The target is a CopG family transcriptional regulator from Microbacterium.

Target sequence: MAAQQARRRGPQPRGDRVGVTMRVPGDHAETYKQRADDLGIPLSSWITLALAEHEGLPVPDYVQKEIRKASAEREAREREQEINMLDLPRSA

Starting nanobody, numbered sequentially rather than by an antibody scheme: QVKLEESGGGLVQAGGSLRLSCAASERLFRIYPMAWFRQAPGAEREFVAVIGPVLGKTYYADSVKGRFTISRDNAKVTVYLQMNNLKREDTAVYFCAVGAYSNPYYRPEDVDYWGQGTQVTVSS

Co-folded model of the target and the binder:
Amino acid sequence: MAAQQARRRGPQPRGDRVGVTMRVPGDHAETYKQRADDLGIPLSSWITLALAEHEGLPVPDYVQKEIRKASAEREAREREQEINMLDLPRSA
Amino acid sequence: QVKLEESGGGLVQAGGSLRLSCAASERLFRIYPMAWFRQAPGAEREFVAVIGPVLGKTYYADSVKGRFTISRDNAKVTVYLQMNNLKREDTAVYFCAVGAYSNPYYRPEDVDYWGQGTQVTVSS
């Protein structure tokens, strides 16, 4: 039975997602946001990552991409900052 | 090029202990689940343990629960497997693995990156 062409619809941008609305205490939200900022990803992505780990679900592909992008941007800034400290002429 | 380098394997008597380490070459991996799999001669590669990056939540195969402990050091981007009370059945090549999964139903085909493997041999 050859069903390969019927097993996939076109990919969606971040996958098939459901919207969720939540309210949390304001001081809790400050902590959640700091954790997301430490990783350089949106708050909703951090929440998804933490809950996926808690529940044993896979890290969603779009979250993986966000993390890779944020990590690459941080390394690029660190490299630029290191170059500026070591080799940038002061008279320029 | 991503690299996972296992170490700590060797020969040990039944009832003994070994500690495996796996260092990742990319700091990116500090934010992914990291896992151990193993493969005995003539068998399929099987899940052993996984640890998540955010909460440090762990899952173990039933055959190793209570004897093996997985841990990680995110500063060194390194995962460890402490293996106590080793049995002859634990003889296998142990592989470090990185992928998206943090659960005990993690299959070899779901792994994105493998290490080279380190041999663990438990003598009677």

All structures and binding effects described here come from computation, and none has been measured in the laboratory.

## Mutant 1: G52E, N103D

In the starting design, the initial reference, G52 in CDR2 grazes target E53, and N103 in CDR3 hydrogen-bonds to the backbone of target G56. Predicted affinity falls, and the mutant has no reliable pose. Both changes add negative charge, which may be unwelcome near the target's acidic E53 and E55.

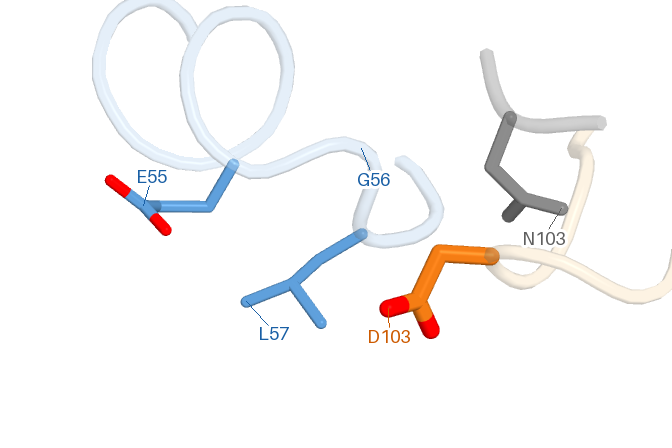
N103D is laid onto the reference pose near target E55, G56 and L57, with the old side chain gray, the new one orange and target residues blue. Throughout, dashed lines are the polar contacts of just the one model drawn; the text counts only contacts that most of the models share.

## Mutant 2: L28I, G52D, Y101W

L28 in CDR1 lies at the edge of target I67 and S71, G52 skims target E53, and Y101 in CDR3 rests on target P58. The result is a large predicted loss. The model cannot place the binder with confidence. Aspartate beside E53 is a plausible cause, although the bulkier tryptophan or the isoleucine could contribute.

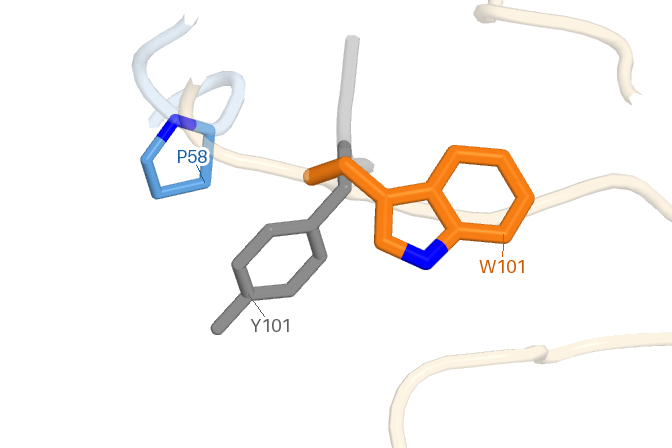
Y101W is overlaid on the reference pose beside target P58.

## Mutant 3: L55I, Y59F, Y101K

In CDR2, L55 packs against target E53 and H54 and makes a backbone hydrogen bond to E53, while Y59 packs against target G56 and bonds to its backbone. Y101 contacts target P58. Predicted affinity is essentially unchanged, so the reference stays.

I55 keeps the leucine's contacts, but F59, lacking the hydroxyl, disengages, and K101 only brushes P58. The pose shifts, and new contacts may compensate: binder Y32 hydrogen-bonds to target Q64, and binder S102 reaches target G56 and the L57 backbone.

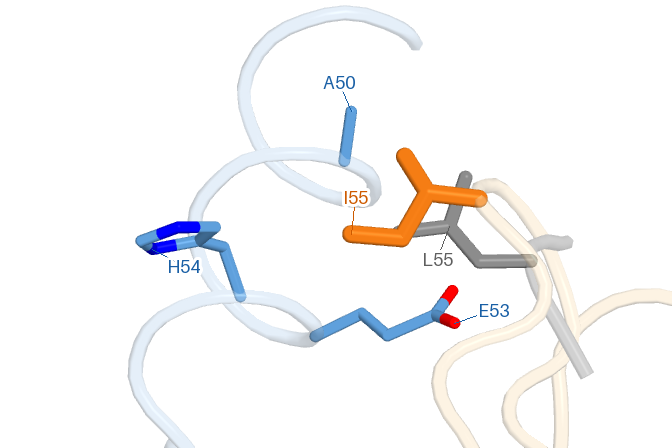
L55I is shown with target A50, E53 and H54.

## Mutant 4: G52Q, P53N, V54I

Binder G52 and P53 make only slight contact with target E53. Their neighbor V54 packs against target L49 and A50 and has a backbone hydrogen bond to E53. The predicted effect is negative, and no dependable pose emerges. Larger side chains at 52 and 54 may crowd CDR2 against the target helix, but the changes cannot be separated.

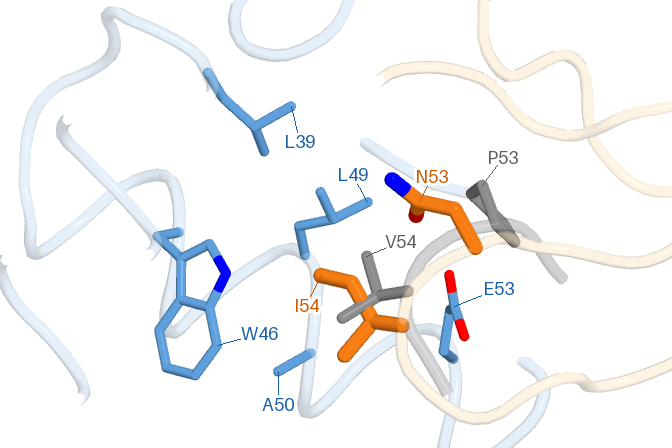
V54I and P53N appear with target L39, W46, L49, A50 and E53.

## Mutant 5: Y32K, N103D

Y32 in CDR1 lies against target Q64 and hydrogen-bonds to target R68, while N103 bonds to the target G56 backbone. These changes are expected to hurt, and the pose becomes uncertain. Lysine would bring a like charge toward R68, and aspartate lacks the amide with which asparagine can donate a hydrogen bond.

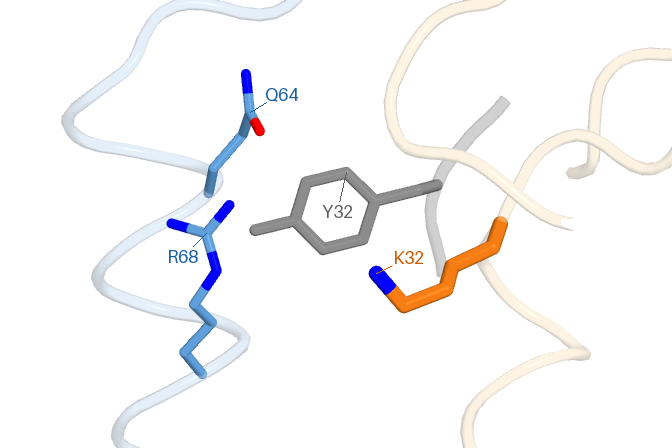
Y32K is shown beside target Q64 and R68.

## Mutant 6: G52E, L55F, Y101V

G52 borders target E53, L55 sits on target E53 and H54, and Y101 covers target P58. The mutant gives a predicted loss, with no trustworthy placement. It shares G52E with mutant 1, which casts suspicion on the glutamate, though the altered shapes at 55 and 101 may also matter.

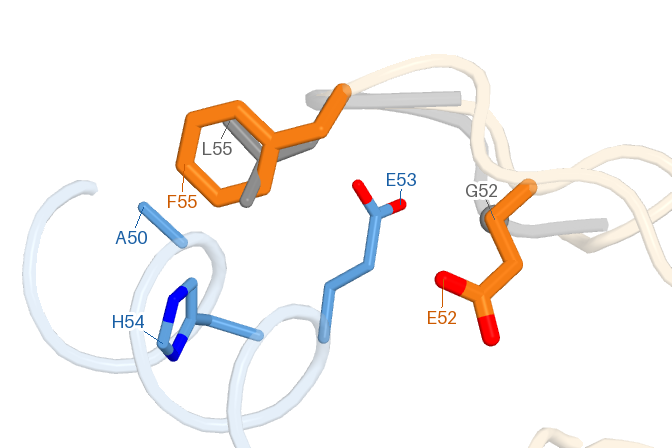
L55F and G52E are drawn with target A50, E53 and H54.

## Mutant 7: I31D, A100L, Y101Q

I31 in CDR1 packs against target L39 and I67. In CDR3, A100 touches target V59 and pairs with it backbone to backbone, and Y101 lies on target P58. Predicted affinity rises, and all three changes carry forward into a new reference.

The pose shifts. L100 now packs against target Q64, I67 and R68, while Q101 contacts P58 and V59 and takes over hydrogen bonding to the V59 backbone. D31 retains only L39. CDR3 seems to fit better with leucine covering the helix and glutamine holding the adjoining loop, although no change is tested alone.

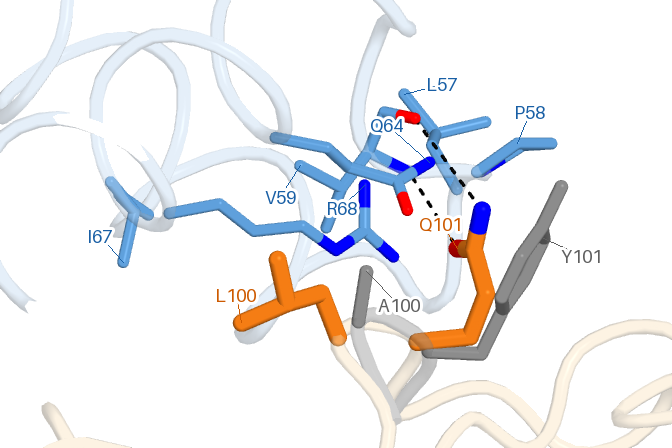
A100L and Y101Q are shown with the old binder laid onto the new pose, near target P58, V59, Q64, I67 and R68.

## Mutant 8: Y32I, L55P, P104A

In the new reference, Y32 contacts target I67 and hydrogen-bonds to target S71. L55 keeps its backbone bond to target E53, and P104 in CDR3 grazes target G56. The predicted effect is strongly negative, leaving no credible pose. Proline has no backbone NH to donate, so it probably disrupts the hold of CDR2 on E53. Losing the ring at 32 or the rigidity at 104 may add to this.

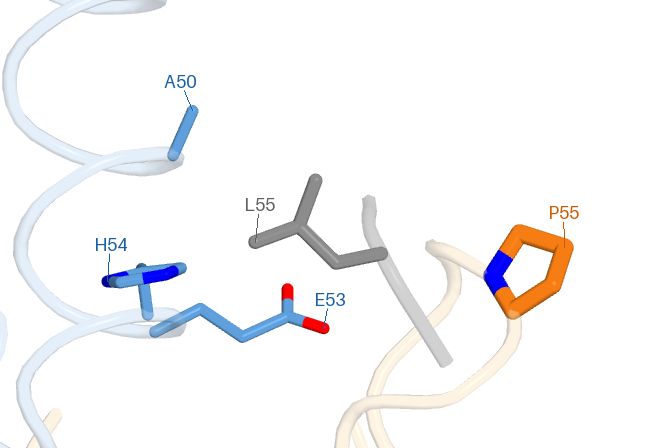
L55P is overlaid on the reference pose near target A50, E53 and H54.

## Mutant 9: K57L, Q101Y, S102Y

K57 in CDR2 packs against target E53 and hydrogen-bonds with both E53 and the target H54 backbone. Q101 holds target P58 and V59, and S102 skims E53. Predicted affinity falls sharply, and the binder finds no settled position. Leucine removes a positive charge from an acidic neighborhood, and adjacent tyrosines may be too bulky for CDR3 here.

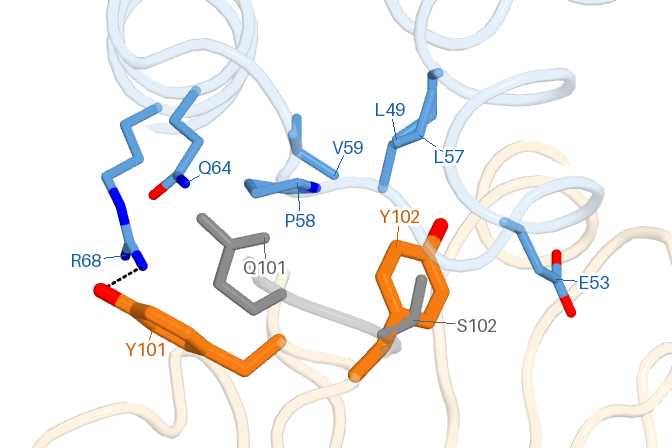
Q101Y and S102Y appear among target L49, E53, L57, P58, V59, Q64 and R68.

## Mutant 10: D31G, G52D

D31 rests on target L39, and G52 lies just within reach of target E53. A large predicted loss follows, without a reliable pose. As in mutant 2, aspartate at 52 may repel E53 or crowd the loop. Glycine at 31 also gives up side-chain packing and could loosen CDR1.

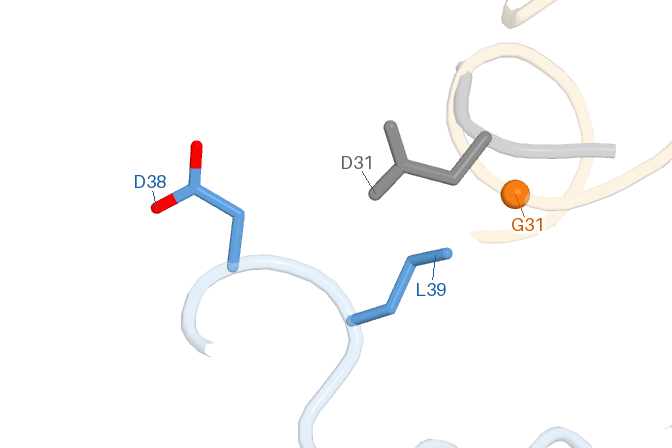
D31G is placed on the reference pose beside target D38 and L39.

## Mutant 11: G52P, L55F

G52 lightly touches target E53, while L55 bonds to E53 and packs against it and target H54. The pair is expected to hurt.

P52 still grazes E53, but F55 has no stable contact. Binder V54 and G56 lose their backbone bonds to E53, and V54 leaves target A50. Binder R27 gains target E75 and binder K57 packs against H54, while binder R30 approaches the like-charged target R74. The loss probably reflects a distorted CDR2, which either change could cause.

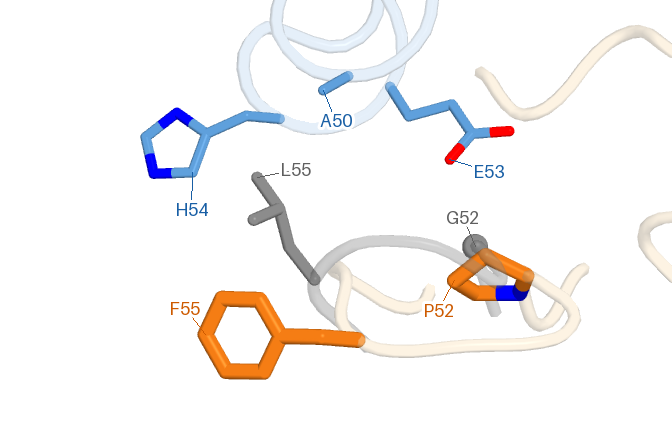
L55F and G52P are shown with target A50, E53 and H54.

## Mutant 12: V54R, G56A, N103I

V54 nestles against target W46, L49 and A50, and both it and binder G56 make backbone bonds to target E53. N103 lies on target G56 and L57. The predicted effect is heavily negative, and the pose is unresolved. A long, charged arginine seems ill suited to the hydrophobic patch, and alanine may strain a turn that glycine permits.

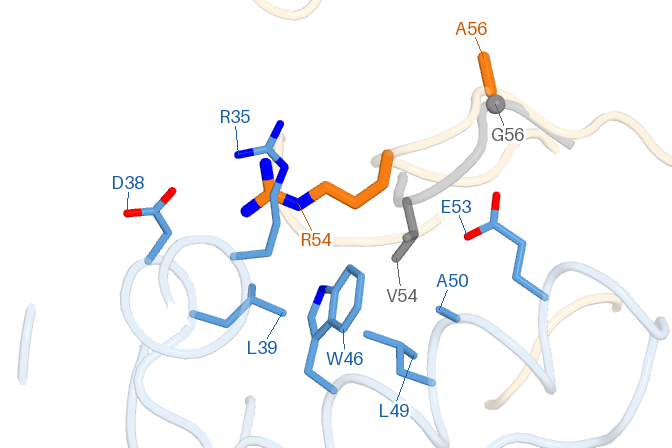
V54R and G56A are laid onto the reference pose near target W46, L49, A50 and E53.

## Mutant 13: Y32F, P53N

Y32 packs against target I67 and hydrogen-bonds to target S71, and binder P53 has marginal contact with target E53. The outcome is a large predicted gain, and this mutant becomes the reference, keeping both changes.

F32 packs against S71, while N53 only brushes target L39 and E53. Binder D31 moves from L39 to S71, where it hydrogen-bonds and forms a salt bridge with target R74. Binder R27 reaches target E75, though binder R30 sits near the like-charged R74. Removing the tyrosine hydroxyl may free S71 for D31, and replacing proline may relax CDR2, but neither change can be credited alone. P53N also appears in mutant 4, whose predicted loss may therefore stem from its other changes or its different background.

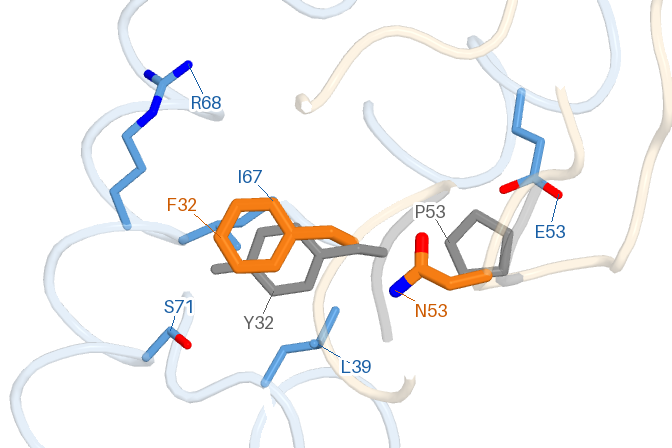
Y32F and P53N are drawn with target L39, E53, I67, R68 and S71.

## Mutant 14: D31I, Q101Y

Both changes restore starting residues. D31 engages target S71 and R74, and Q101 packs against target P58 and V59, bonding to the V59 backbone. Predicted affinity falls steeply.

I31 merely skims target L39, I67 and S71, Y101 only grazes target V59 and Q64, and binder N103 leaves target G56. The lost salt bridge and hydrogen bonds are the likely reason, suggesting that these sites now favor polar partners over hydrophobic bulk.

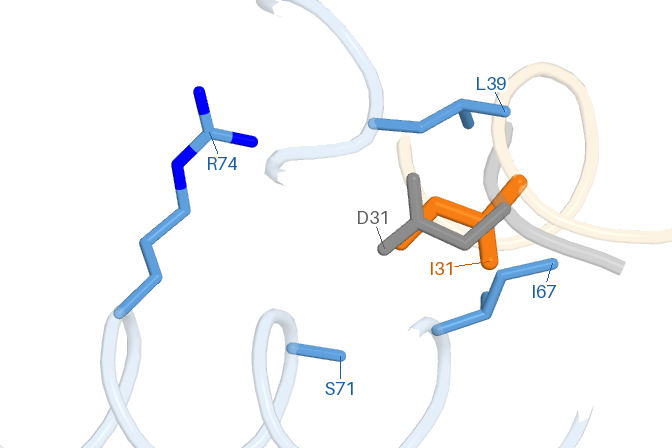
D31I is shown among target L39, I67, S71 and R74.

## Mutant 15: T58A, S102Q, P104S

T58 in CDR2 has no lasting target contact. S102 brushes target E53 and G56, and P104 brushes the same glycine. The predicted effect is negative.

A58 and S104 make no stable contacts, but Q102 packs against target L49, V59, Q64 and I67 and forms a backbone bond with Q64. Binder K3, R30 and F32 also gain contacts, with target E75, R74 and R68 respectively. However, binder Y59 loses its packing on target G56 and its bonds to the H54 and G56 backbone. That anchor may be worth more than the additions, though the contacts alone do not settle it.

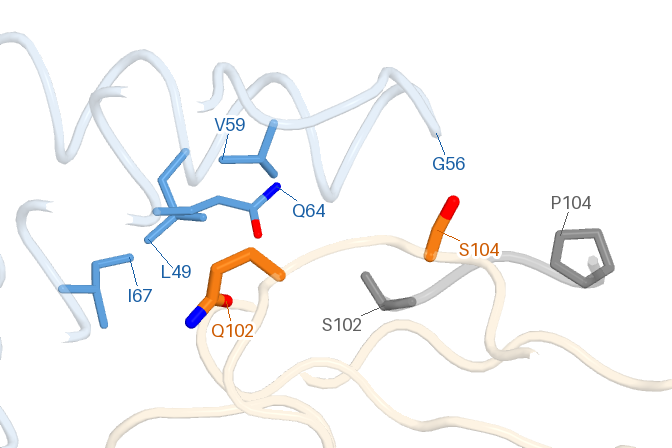
S102Q and P104S are shown with the old binder laid onto the new pose, near target L49, G56, V59, Q64 and I67.

## Mutant 16: R30K, G52D

R30 in CDR1 sits close to the like-charged target R74, and G52 borders target E53. These changes are expected to hurt considerably, and no convincing pose results. Lysine preserves the charge at 30, so G52D, present in other large predicted losses, is the likelier cause.

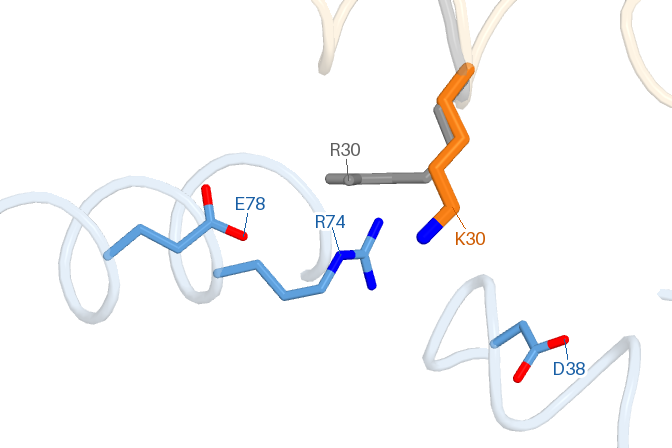
R30K is overlaid on the reference pose near target D38, R74 and E78.

## Mutant 17: V54Y, L55K

V54 lies on target W46, L49 and A50, L55 lies on target E53 and H54, and both bond to E53 through their backbones. The predicted loss is large, and the binder cannot be placed reliably. Tyrosine may overfill the space that valine occupies. Any attraction between lysine and E53 is apparently insufficient to compensate.

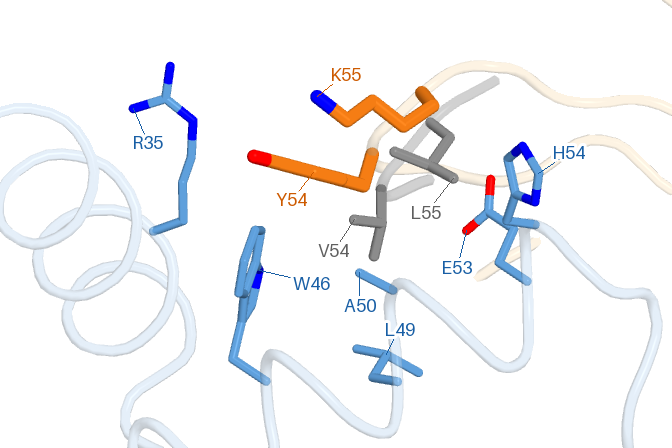
V54Y and L55K are laid onto the reference pose near target W46, L49, A50, E53 and H54.

## Mutant 18: D31S, N53H, N103L

D31 pairs with target S71 and R74, binder N53 lightly touches target L39 and E53, and N103 packs against target G56. Predicted affinity falls markedly, with no well-defined pose. Serine cannot form the salt bridge to R74, which offers one explanation, although histidine and leucine may also fit poorly.

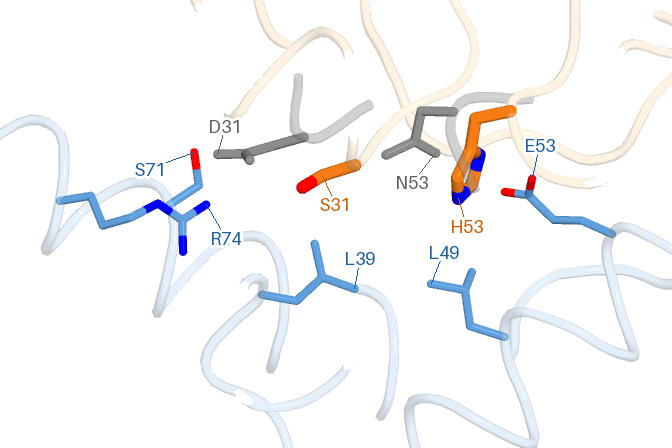
D31S and N53H appear with target L39, L49, E53, S71 and R74.

## Final design

The best design is mutant 13, which carries I31D, Y32F, P53N, A100L and Y101Q. Its predicted affinity is far above that of the start, and its modelled interface is moderately confident.

Final sequence: QVKLEESGGGLVQAGGSLRLSCAASERLFRDFPMAWFRQAPGAEREFVAVIGNVLGKTYYADSVKGRFTISRDNAKVTVYLQMNNLKREDTAVYFCAVGLQSNPYYRPEDVDYWGQGTQVTVSS

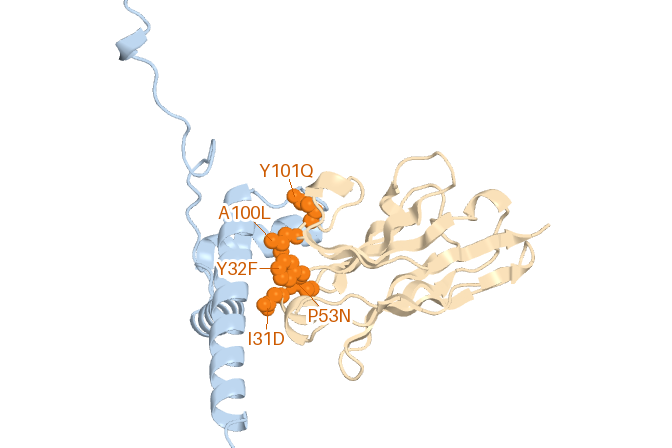
The final complex shows the target in pale blue and the binder in pale orange, with side chains that differ from the start as orange spheres.

## What the target wants

The predictions favor a CDR2 whose backbone, from 54 to 57, hydrogen-bonds to target E53. Binder 54 suits a compact hydrophobic residue against target W46, L49 and A50, and 55 suits leucine or isoleucine against target E53 and H54. Binder G56 and K57 are best retained, as is Y59, which bonds to the backbone of target E53, H54 and G56. Asparagine fits at binder 53 despite making little contact.

In CDR3, the models favor leucine at 100 against target Q64, I67 and R68, glutamine at 101 bonding to the target V59 backbone, and asparagine at 103 beside target G56. Binder D112 adds a salt bridge to R68. In CDR1, they favor complementary charges, with D31 facing target R74 and R27 facing target E75, alongside F32 on target S71.

The predictions disfavor replacing binder G52, especially with aspartate, as every mutant that does so has lower predicted affinity. They also argue against large residues at 54, proline or phenylalanine at 55, and giving up D31 or Q101 once the final pose is established. Because every mutant combines changes, these preferences remain inferences.